The target is HAESA-like 2 from the plant Hibiscus trionum, a member of a family of leucine-rich-repeat receptor kinases; the chain shown may be only one domain of it.

Target sequence: MRNPNFKTFLFCVAFASPFVVSFNGDSQILSRVKNFQLHDPNGKLHDWVVSTPNQSPCNWIGIICEARNHTVILINLYGFEISGGFSFEFCRIQTLRILSLADNNFNGSLSSQAFSPCIRLRKIDLSENLFIGELPDFSSENLEVLQLSNNNFSGDIPSTYWREPGLKPIQR

The binder is a small protein of 82 residues, and this is the starting parent sequence.

Starting binder: MKFDGLSVYRDKKTGEVSILIVDSEGNYYVILSSDGGKLRKISKEEFEKIKKMKAESAPPSFYTDKNGKTKLSNPKDLPKLE

The site combines a strand edge, target residues Val145 to Leu148, with the loop that follows it, including Phe153 and Gly155. Near these lie a helix carrying Tyr161 and Trp162, a nonpolar patch around Ile64, Ile73, Leu74 and Ile98, and charged residues such as Lys123, Glu141 and Glu144. The binder's first strand, residues 4 to 10, runs along the target's strand edge, while its fifth strand and its tail reach the nonpolar patch. Read every statement about binding here as a prediction drawn from modelled structures; nothing has been measured.

Begin with the first and fifth strands of the binder. Does Leu6Gln/Leu72Asn weaken or strengthen the predicted grip on the target?

Prediction: it weakens it, by a wide margin, so the parent sequence stays. In the parent, Leu6 packs on the target's Leu135 and Leu148, and Leu72 packs on Ile64. Gln6 keeps Leu135 and the backbone pairing but loses Leu148, while Asn72 holds no steady contact, and the whole pose shifts. A likely reason is that polar side chains replace nonpolar ones against nonpolar neighbors. The two substitutions cannot be separated here.

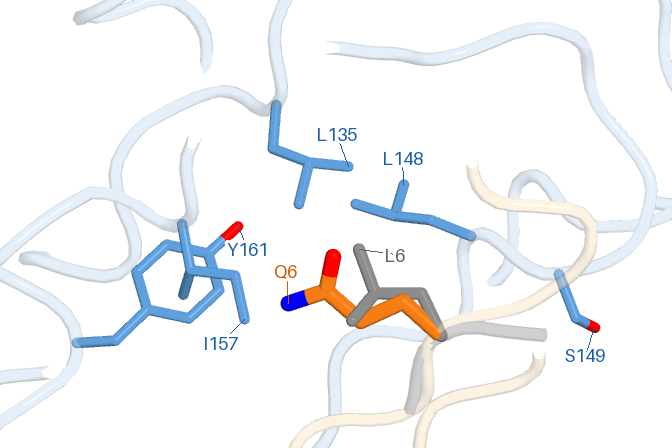
Close-up of Leu6Gln, with the old side chain in gray, the new one in orange and the target's Leu135, Leu148, Ser149, Ile157 and Tyr161 in blue. Throughout, dashed lines are the polar contacts of just the one model drawn; the text counts only contacts that most of the models share.

Now take one position in the binder's helix and one in its fifth strand. Lys54Asn/Lys71Arg: keep, cut or indifferent?

Prediction: keep; binding improves, and this mutant becomes the parent sequence. The contacts don't really explain why. Neither lysine has a steady contact beforehand, Asn54 gains none, and Arg71 only brushes the target's Ile64. Elsewhere, the backbones of the binder's Ser57 and Ala58 now hydrogen-bond to the target's Lys123, but nothing ties that to either substitution.

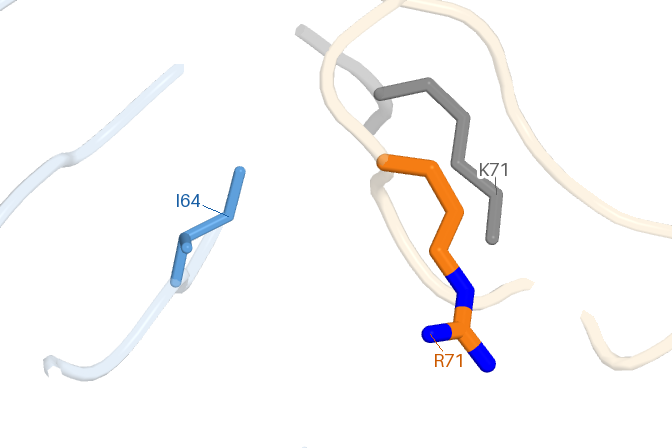
Close-up of Lys71Arg beside the target's Ile64.

Next come a second-strand residue and a proline in the tail. Is Ile19Val/Pro79Glu an upgrade over the parent sequence for predicted binding?

Prediction: no, it's a downgrade, and the parent stays. Val19 packs on the target's Tyr161 instead of Ile157, so it still has a nonpolar role. Pro79 had packed on Ile73, Arg97 and Ile98; Glu79 holds nothing steadily. The charge probably sits poorly beside the two isoleucines, although the pair is only tested together.

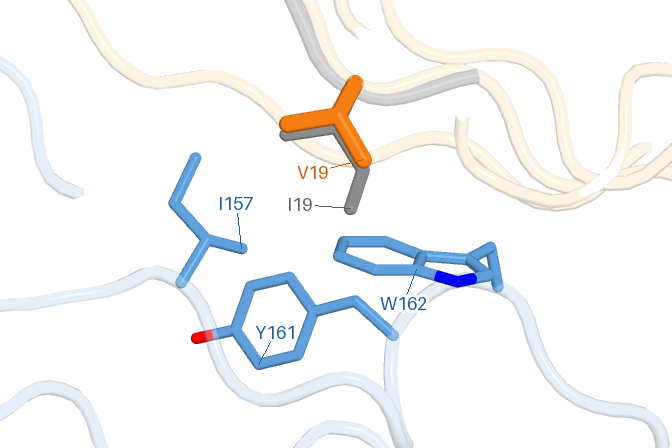
Close-up of Ile19Val near the target's Ile157, Tyr161 and Trp162.

Ser7 lies in the first strand and Pro60 in a loop. Does Ser7Pro/Pro60Leu improve the modelled fit at the interface?

Prediction: no, binding worsens, and by a large amount. The parent remains in place. In it, Ser7 hydrogen-bonds to the target's Gln147 and Pro60 packs on Ile98. The mutant's model never settles on a placement that can be trusted, so its contacts say nothing about the cause. Proline's rigidity within a strand is one possible reason, but Leu60 changes at the same time.

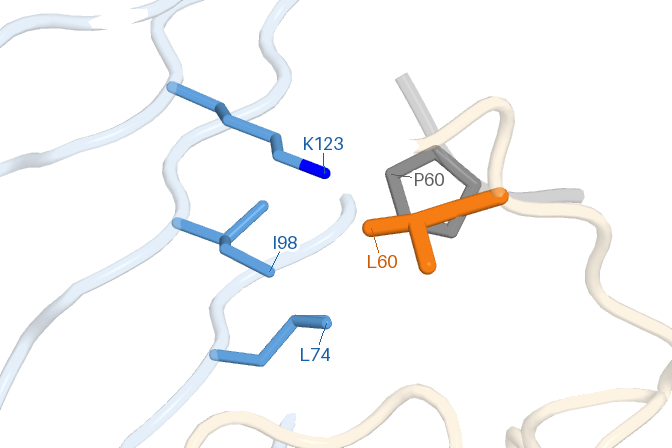
Close-up of Pro60Leu near the target's Leu74, Ile98 and Lys123.

Return to positions 6 and 72, this time with a positive charge at the first. Does Leu6Arg/Leu72Asn loosen or tighten the predicted hold?

Prediction: it loosens it greatly, and the parent stays. Leu6 packs on the target's Leu135 and Leu148, and in this parent Leu72 packs on Leu74. Again no dependable arrangement emerges, so there are no new contacts to read. A charged arginine is likely a poor match for those leucines, but Asn72 is present once more and may share the blame.

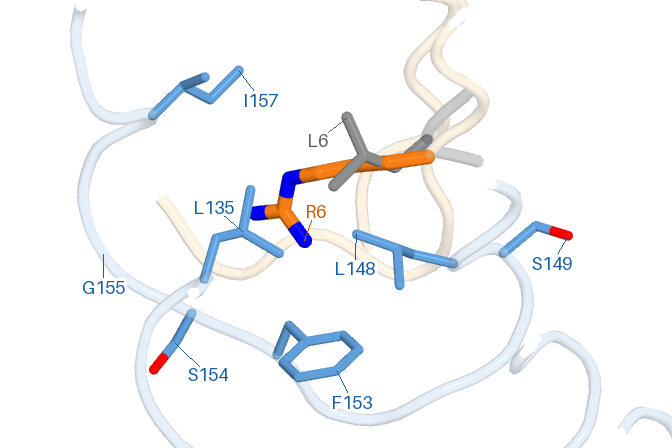
Close-up of Leu6Arg near the target's Leu135, Leu148, Ser149, Phe153, Ser154, Gly155 and Ile157.

Consider two loop lysines on the binder. What is your call on Lys2Leu/Lys12His: keep, cut or indifferent?

Prediction: indifferent; binding is roughly flat, and the parent is retained. Lys2 only grazes the target's Phe153 and Ser154, and Leu2 does little more than graze Phe153. His12 still packs on Glu144, as Lys12 did. With so little riding on Lys2 and the Glu144 contact preserved, a small effect is plausible.

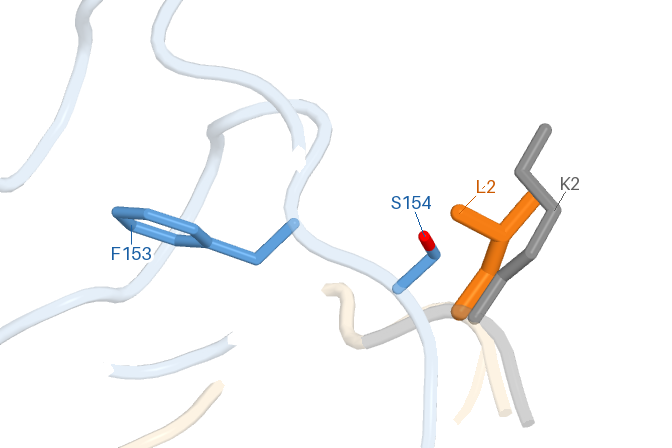
Close-up of Lys2Leu near the target's Phe153 and Ser154.

Here a first-strand tyrosine loses its hydroxyl and a helix glutamate becomes positive. Is Tyr9Phe/Glu56Arg a predicted upgrade?

Prediction: no, it's a downgrade, and the parent holds. Phe9 keeps its packing on the target's Val145 but loses the hydrogen bond to Gln147. At position 56, the backbone hydrogen bond to Lys123 disappears and Arg56 merely brushes that residue. Placing a positive side chain beside a positive lysine may contribute, though the mutant doesn't show which substitution matters more.

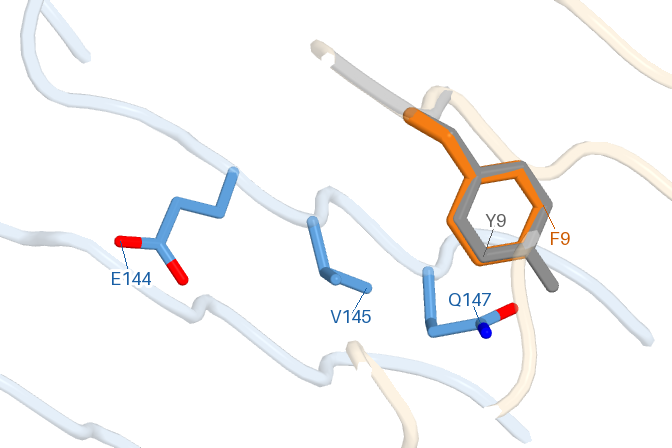
Close-up of Tyr9Phe near the target's Glu144, Val145 and Gln147.

Suppose the side chain at position 6 stays nonpolar but shrinks, and a fourth-strand phenylalanine gains a hydroxyl. Does Leu6Val/Phe62Tyr improve the predicted fit?

Prediction: no, binding is about unchanged, so the parent stays. Val6 gives up the target's Leu148 but keeps Leu135 and all the backbone hydrogen bonds. Tyr62 leaves Ile64, stays on Leu74 and Asn76, and adds Ile98 and Ser100. Both positions keep their broad character, nonpolar at 6 and aromatic at 62, which may be why little changes.

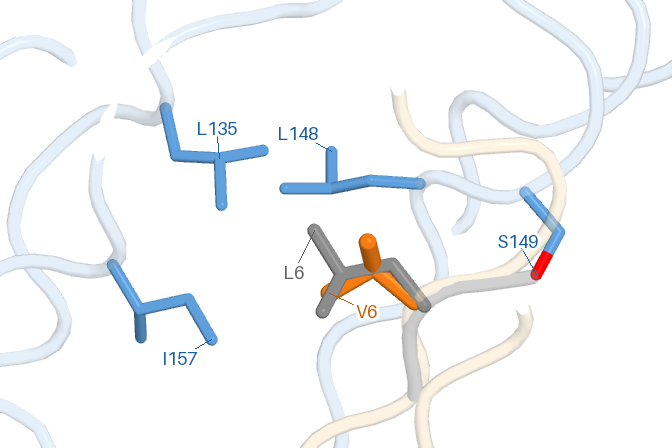
Close-up of Leu6Val near the target's Leu135, Leu148, Ser149 and Ile157.

Position 3 sits in the loop just before the first strand. Does Phe3His/Leu72Phe weaken or strengthen the predicted grip?

Prediction: it weakens it, and the parent stays. Phe3 packs on the target's Leu135, Phe153, Ser154, Gly155 and Ile157, and pairs through its backbone with Phe153. His3 keeps three of those packing partners and gains a hydrogen bond to the backbone of Gly155, but loses the backbone pairing. Phe72 packs on Ile64 as well as Leu74, so lost contact there is not the obvious problem. Histidine's smaller, more polar ring may suit this pocket less well.

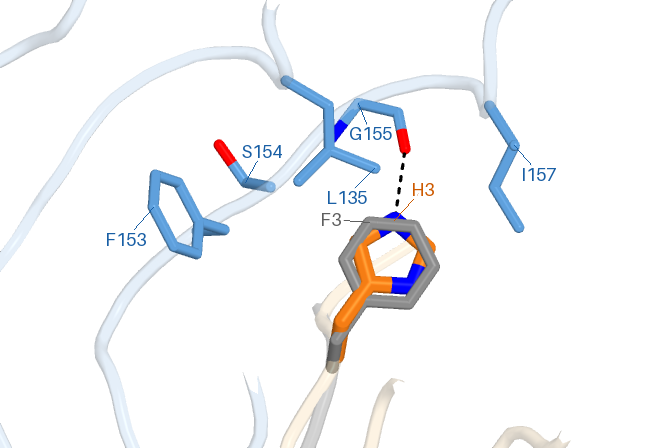
Close-up of Phe3His near the target's Leu135, Phe153, Ser154, Gly155 and Ile157.

Now trim a first-strand valine and reverse the charge at the last residue. Val8Ala/Glu82Lys: keep, cut or indifferent?

Prediction: cut; binding worsens, and the parent stays. Ala8 retains its backbone pairing with the target's Leu146 and its packing on Tyr161, and it reaches Phe138, but it no longer packs on Leu146. Glu82 only grazed Arg122, and Lys82 has no steady contact. The smaller side chain at position 8 is a reasonable suspect, not a proven one.

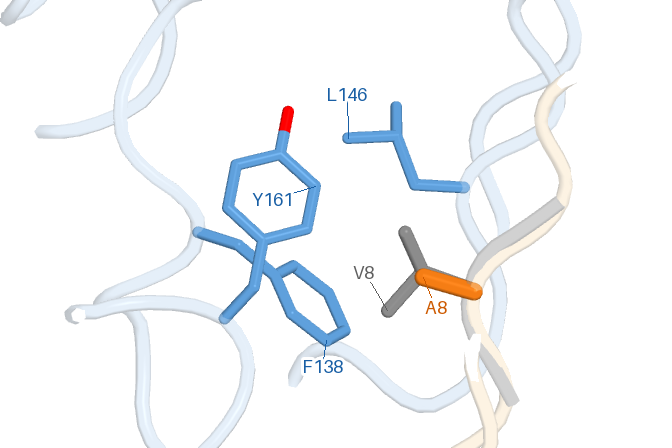
Close-up of Val8Ala near the target's Phe138, Leu146 and Tyr161.

What if two small polar residues become large aromatic ones? Is Ser57Tyr/Thr70Trp better than the parent sequence for predicted binding?

Prediction: no, it's a step down, and the parent stays. Tyr57 packs on the target's Lys123 and Val145, but the backbone hydrogen bond from position 57 to Lys123 is gone, as is the one from neighboring Ala58. Trp70 still packs on Gly62 yet loses Ile64 and the hydrogen bond to Gly62's backbone. The added bulk probably costs more than it brings.

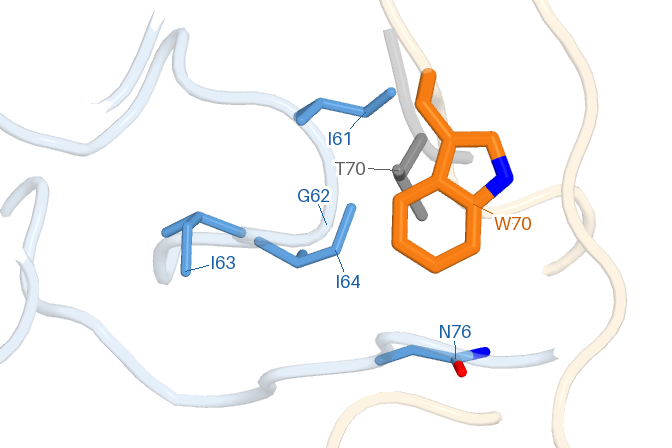
Close-up of Thr70Trp near the target's Ile61, Gly62, Ile63, Ile64 and Asn76.

Position 3 returns with a tyrosine, alongside an acid in the helix. Does Phe3Tyr/Ser57Glu improve the modelled interface?

Prediction: no, binding worsens, and the parent stays. Tyr3 keeps most of the packing and hydrogen-bonds to the backbone of the target's Gly155, but its backbone pairing with Phe153 is lost. Glu57 gives up the backbone hydrogen bond to Lys123 and only skims Lys123, Glu144 and Val145. An acid near Glu144 may be unwelcome, but this pair alone cannot settle the value of Tyr3.

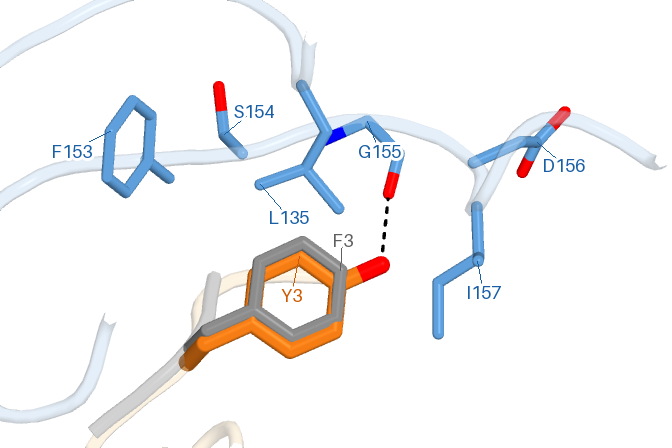
Close-up of Phe3Tyr near the target's Leu135, Phe153, Ser154, Gly155, Asp156 and Ile157.

Next, position 3 loses its ring and a first-strand arginine turns negative. Would Phe3Leu/Arg10Asp weaken or strengthen the predicted grip?

Prediction: it weakens it, and the parent stays. Leu3 keeps the backbone pairing with the target's Phe153 but packs only on Leu135. Asp10 keeps its backbone pairing with Glu144 but loses Arg10's hydrogen bond to the backbone of Glu141 and its packing on Glu141 and Leu143. Setting an acid among the target's acids likely hurts, while the shrunken contact at position 3 may add to the loss.

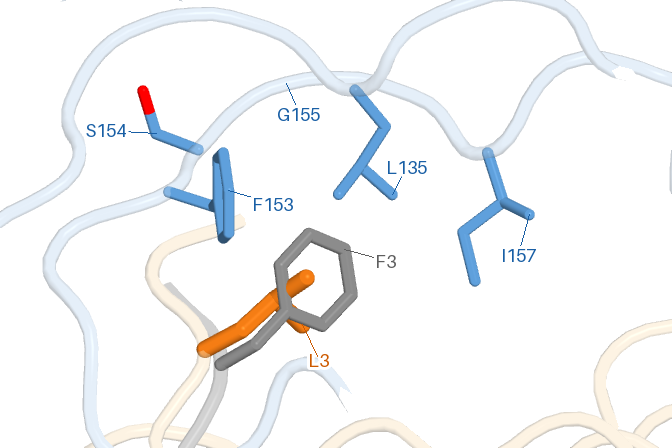
Close-up of Phe3Leu near the target's Leu135, Phe153, Ser154, Gly155 and Ile157.

Tyrosine comes back at position 3, now with a lysine two residues along. What is your call on Phe3Tyr/Gly5Lys?

Prediction: keep; binding improves, and this mutant becomes the parent sequence. Tyr3 retains the backbone pairing with the target's Phe153, packs on Phe153, Ser154, Gly155 and Ile157, and hydrogen-bonds to Gly155's backbone, though it leaves Leu135. Gly5 barely met Ser149; Lys5 packs on it and hydrogen-bonds to Asn150. The new polar contacts plausibly help, but the gain belongs to the pair.

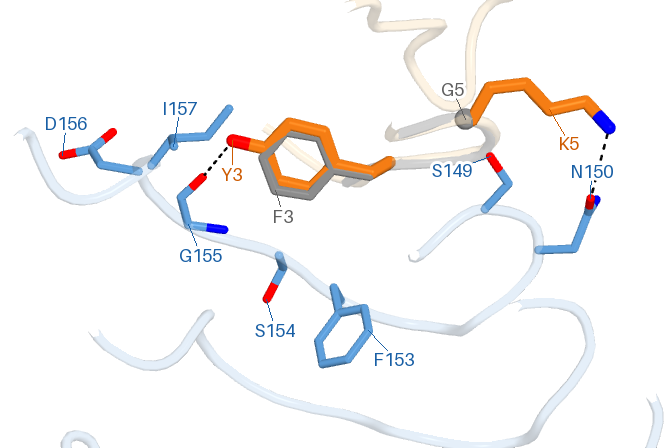
Close-up of Phe3Tyr/Gly5Lys near the target's Ser149, Asn150, Phe153, Ser154, Gly155, Asp156 and Ile157.

Two positions without steady contacts come next, one in a loop and one at the chain's end. Is Ser61Asp/Glu82Leu a predicted upgrade?

Prediction: no, it's a sideways move, and the parent stays. Asp61 still finds no steady partner. Leu82 now packs on the target's Glu66, but a nonpolar side chain against a charged one may offer little net benefit.

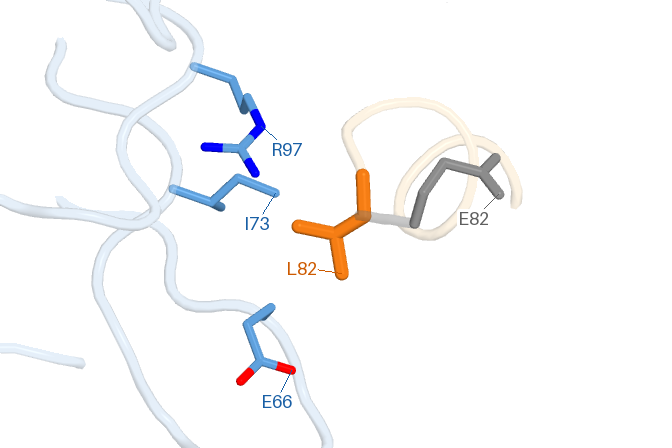
Close-up of Glu82Leu near the target's Glu66, Ile73 and Arg97, with the old binder laid onto the new pose.

Keep that leucine at the end and change the first strand instead. Does Ser7Ile/Glu82Leu improve the predicted fit?

Prediction: no, binding is about the same, and the parent stays. Ser7's hydrogen bond to the target's Gln147 gives way to packing by Ile7 on the same residue, and Tyr9 loses its own hydrogen bond there. Leu82 packs on Glu66 and Ile73. The added nonpolar contact may roughly offset the lost polar ones.

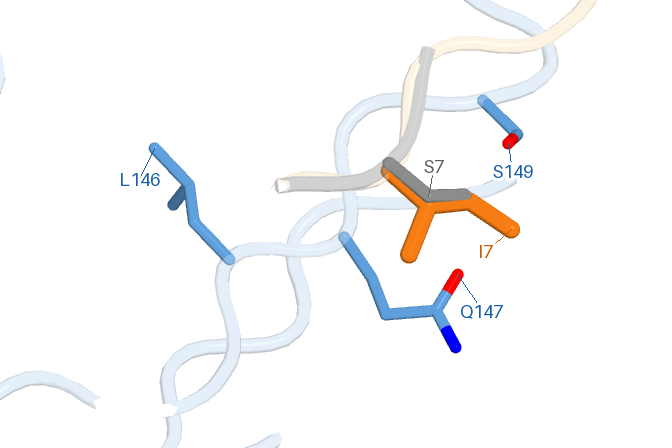
Close-up of Ser7Ile near the target's Leu146, Gln147 and Ser149.

Finally, look at both ends of the binder. Does Lys2Gln/Leu81Tyr weaken or strengthen the predicted grip?

Prediction: it weakens it, and the parent stays. Gln2 gains a hydrogen bond to the backbone of the target's Phe153. Leu81, however, had packed on Ile73, Thr95 and Arg97, and Tyr81 packs only on Glu66. Losing that nonpolar contact with Ile73 is the likelier cost, though the two changes arrive together.

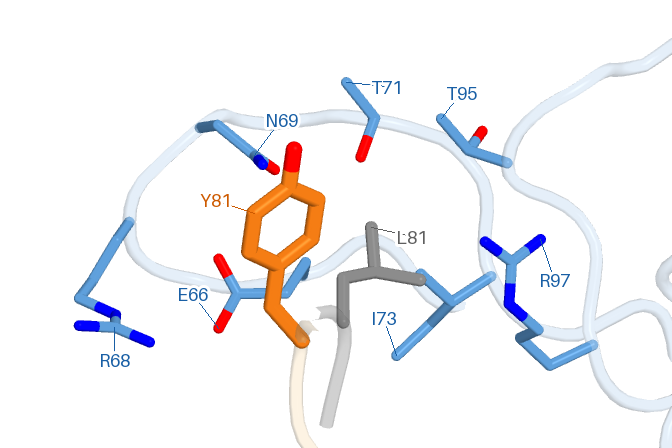
Close-up of Leu81Tyr near the target's Glu66, Arg68, Asn69, Thr71, Ile73, Thr95 and Arg97.

The best design overall is therefore the parent carrying Lys54Asn, Lys71Arg, Phe3Tyr and Gly5Lys, and it is predicted to bind better than the starting binder.

Final binder: MKYDKLSVYRDKKTGEVSILIVDSEGNYYVILSSDGGKLRKISKEEFEKIKKMNAESAPPSFYTDKNGKTRLSNPKDLPKLE

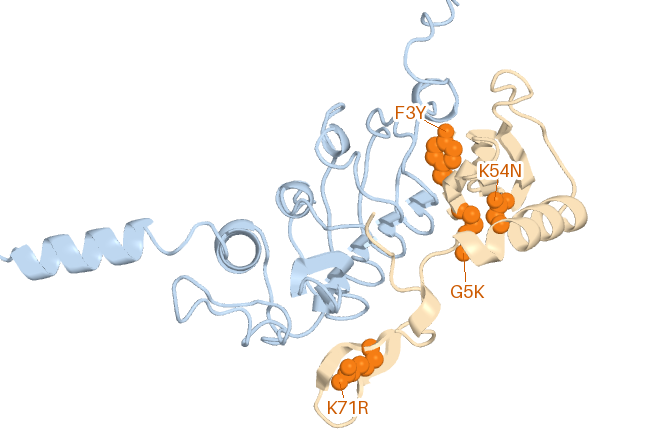
The whole final complex, with the target in pale blue, the binder in pale orange and the side chains that differ from the start as orange spheres.

What does this target want from a binder? The predictions favor a first strand that pairs with the target's edge and carries nonpolar side chains at positions 6 and 8. Leucine and valine both serve at 6, while the polar and charged versions fare far worse, always alongside Leu72Asn. At 8, valine looks preferable to alanine. Position 3 favors a large aromatic ring: tyrosine succeeds with Lys5 but not with Glu57, and histidine and leucine both appear in weaker mutants. Position 5 can use a lysine that reaches Asn150, and position 10 suits a positive side chain near the target's acids.

Around the nonpolar patch, the predictions favor leucine at 72 and 81, proline at 79 and an aromatic at 62. Small residues look safer at 57 and 70. Avoid polar or charged replacements facing the target's leucines and isoleucines, acids beside Glu141 and Glu144, and proline at position 7. Since every mutant carries two substitutions, these remain leanings to test one at a time.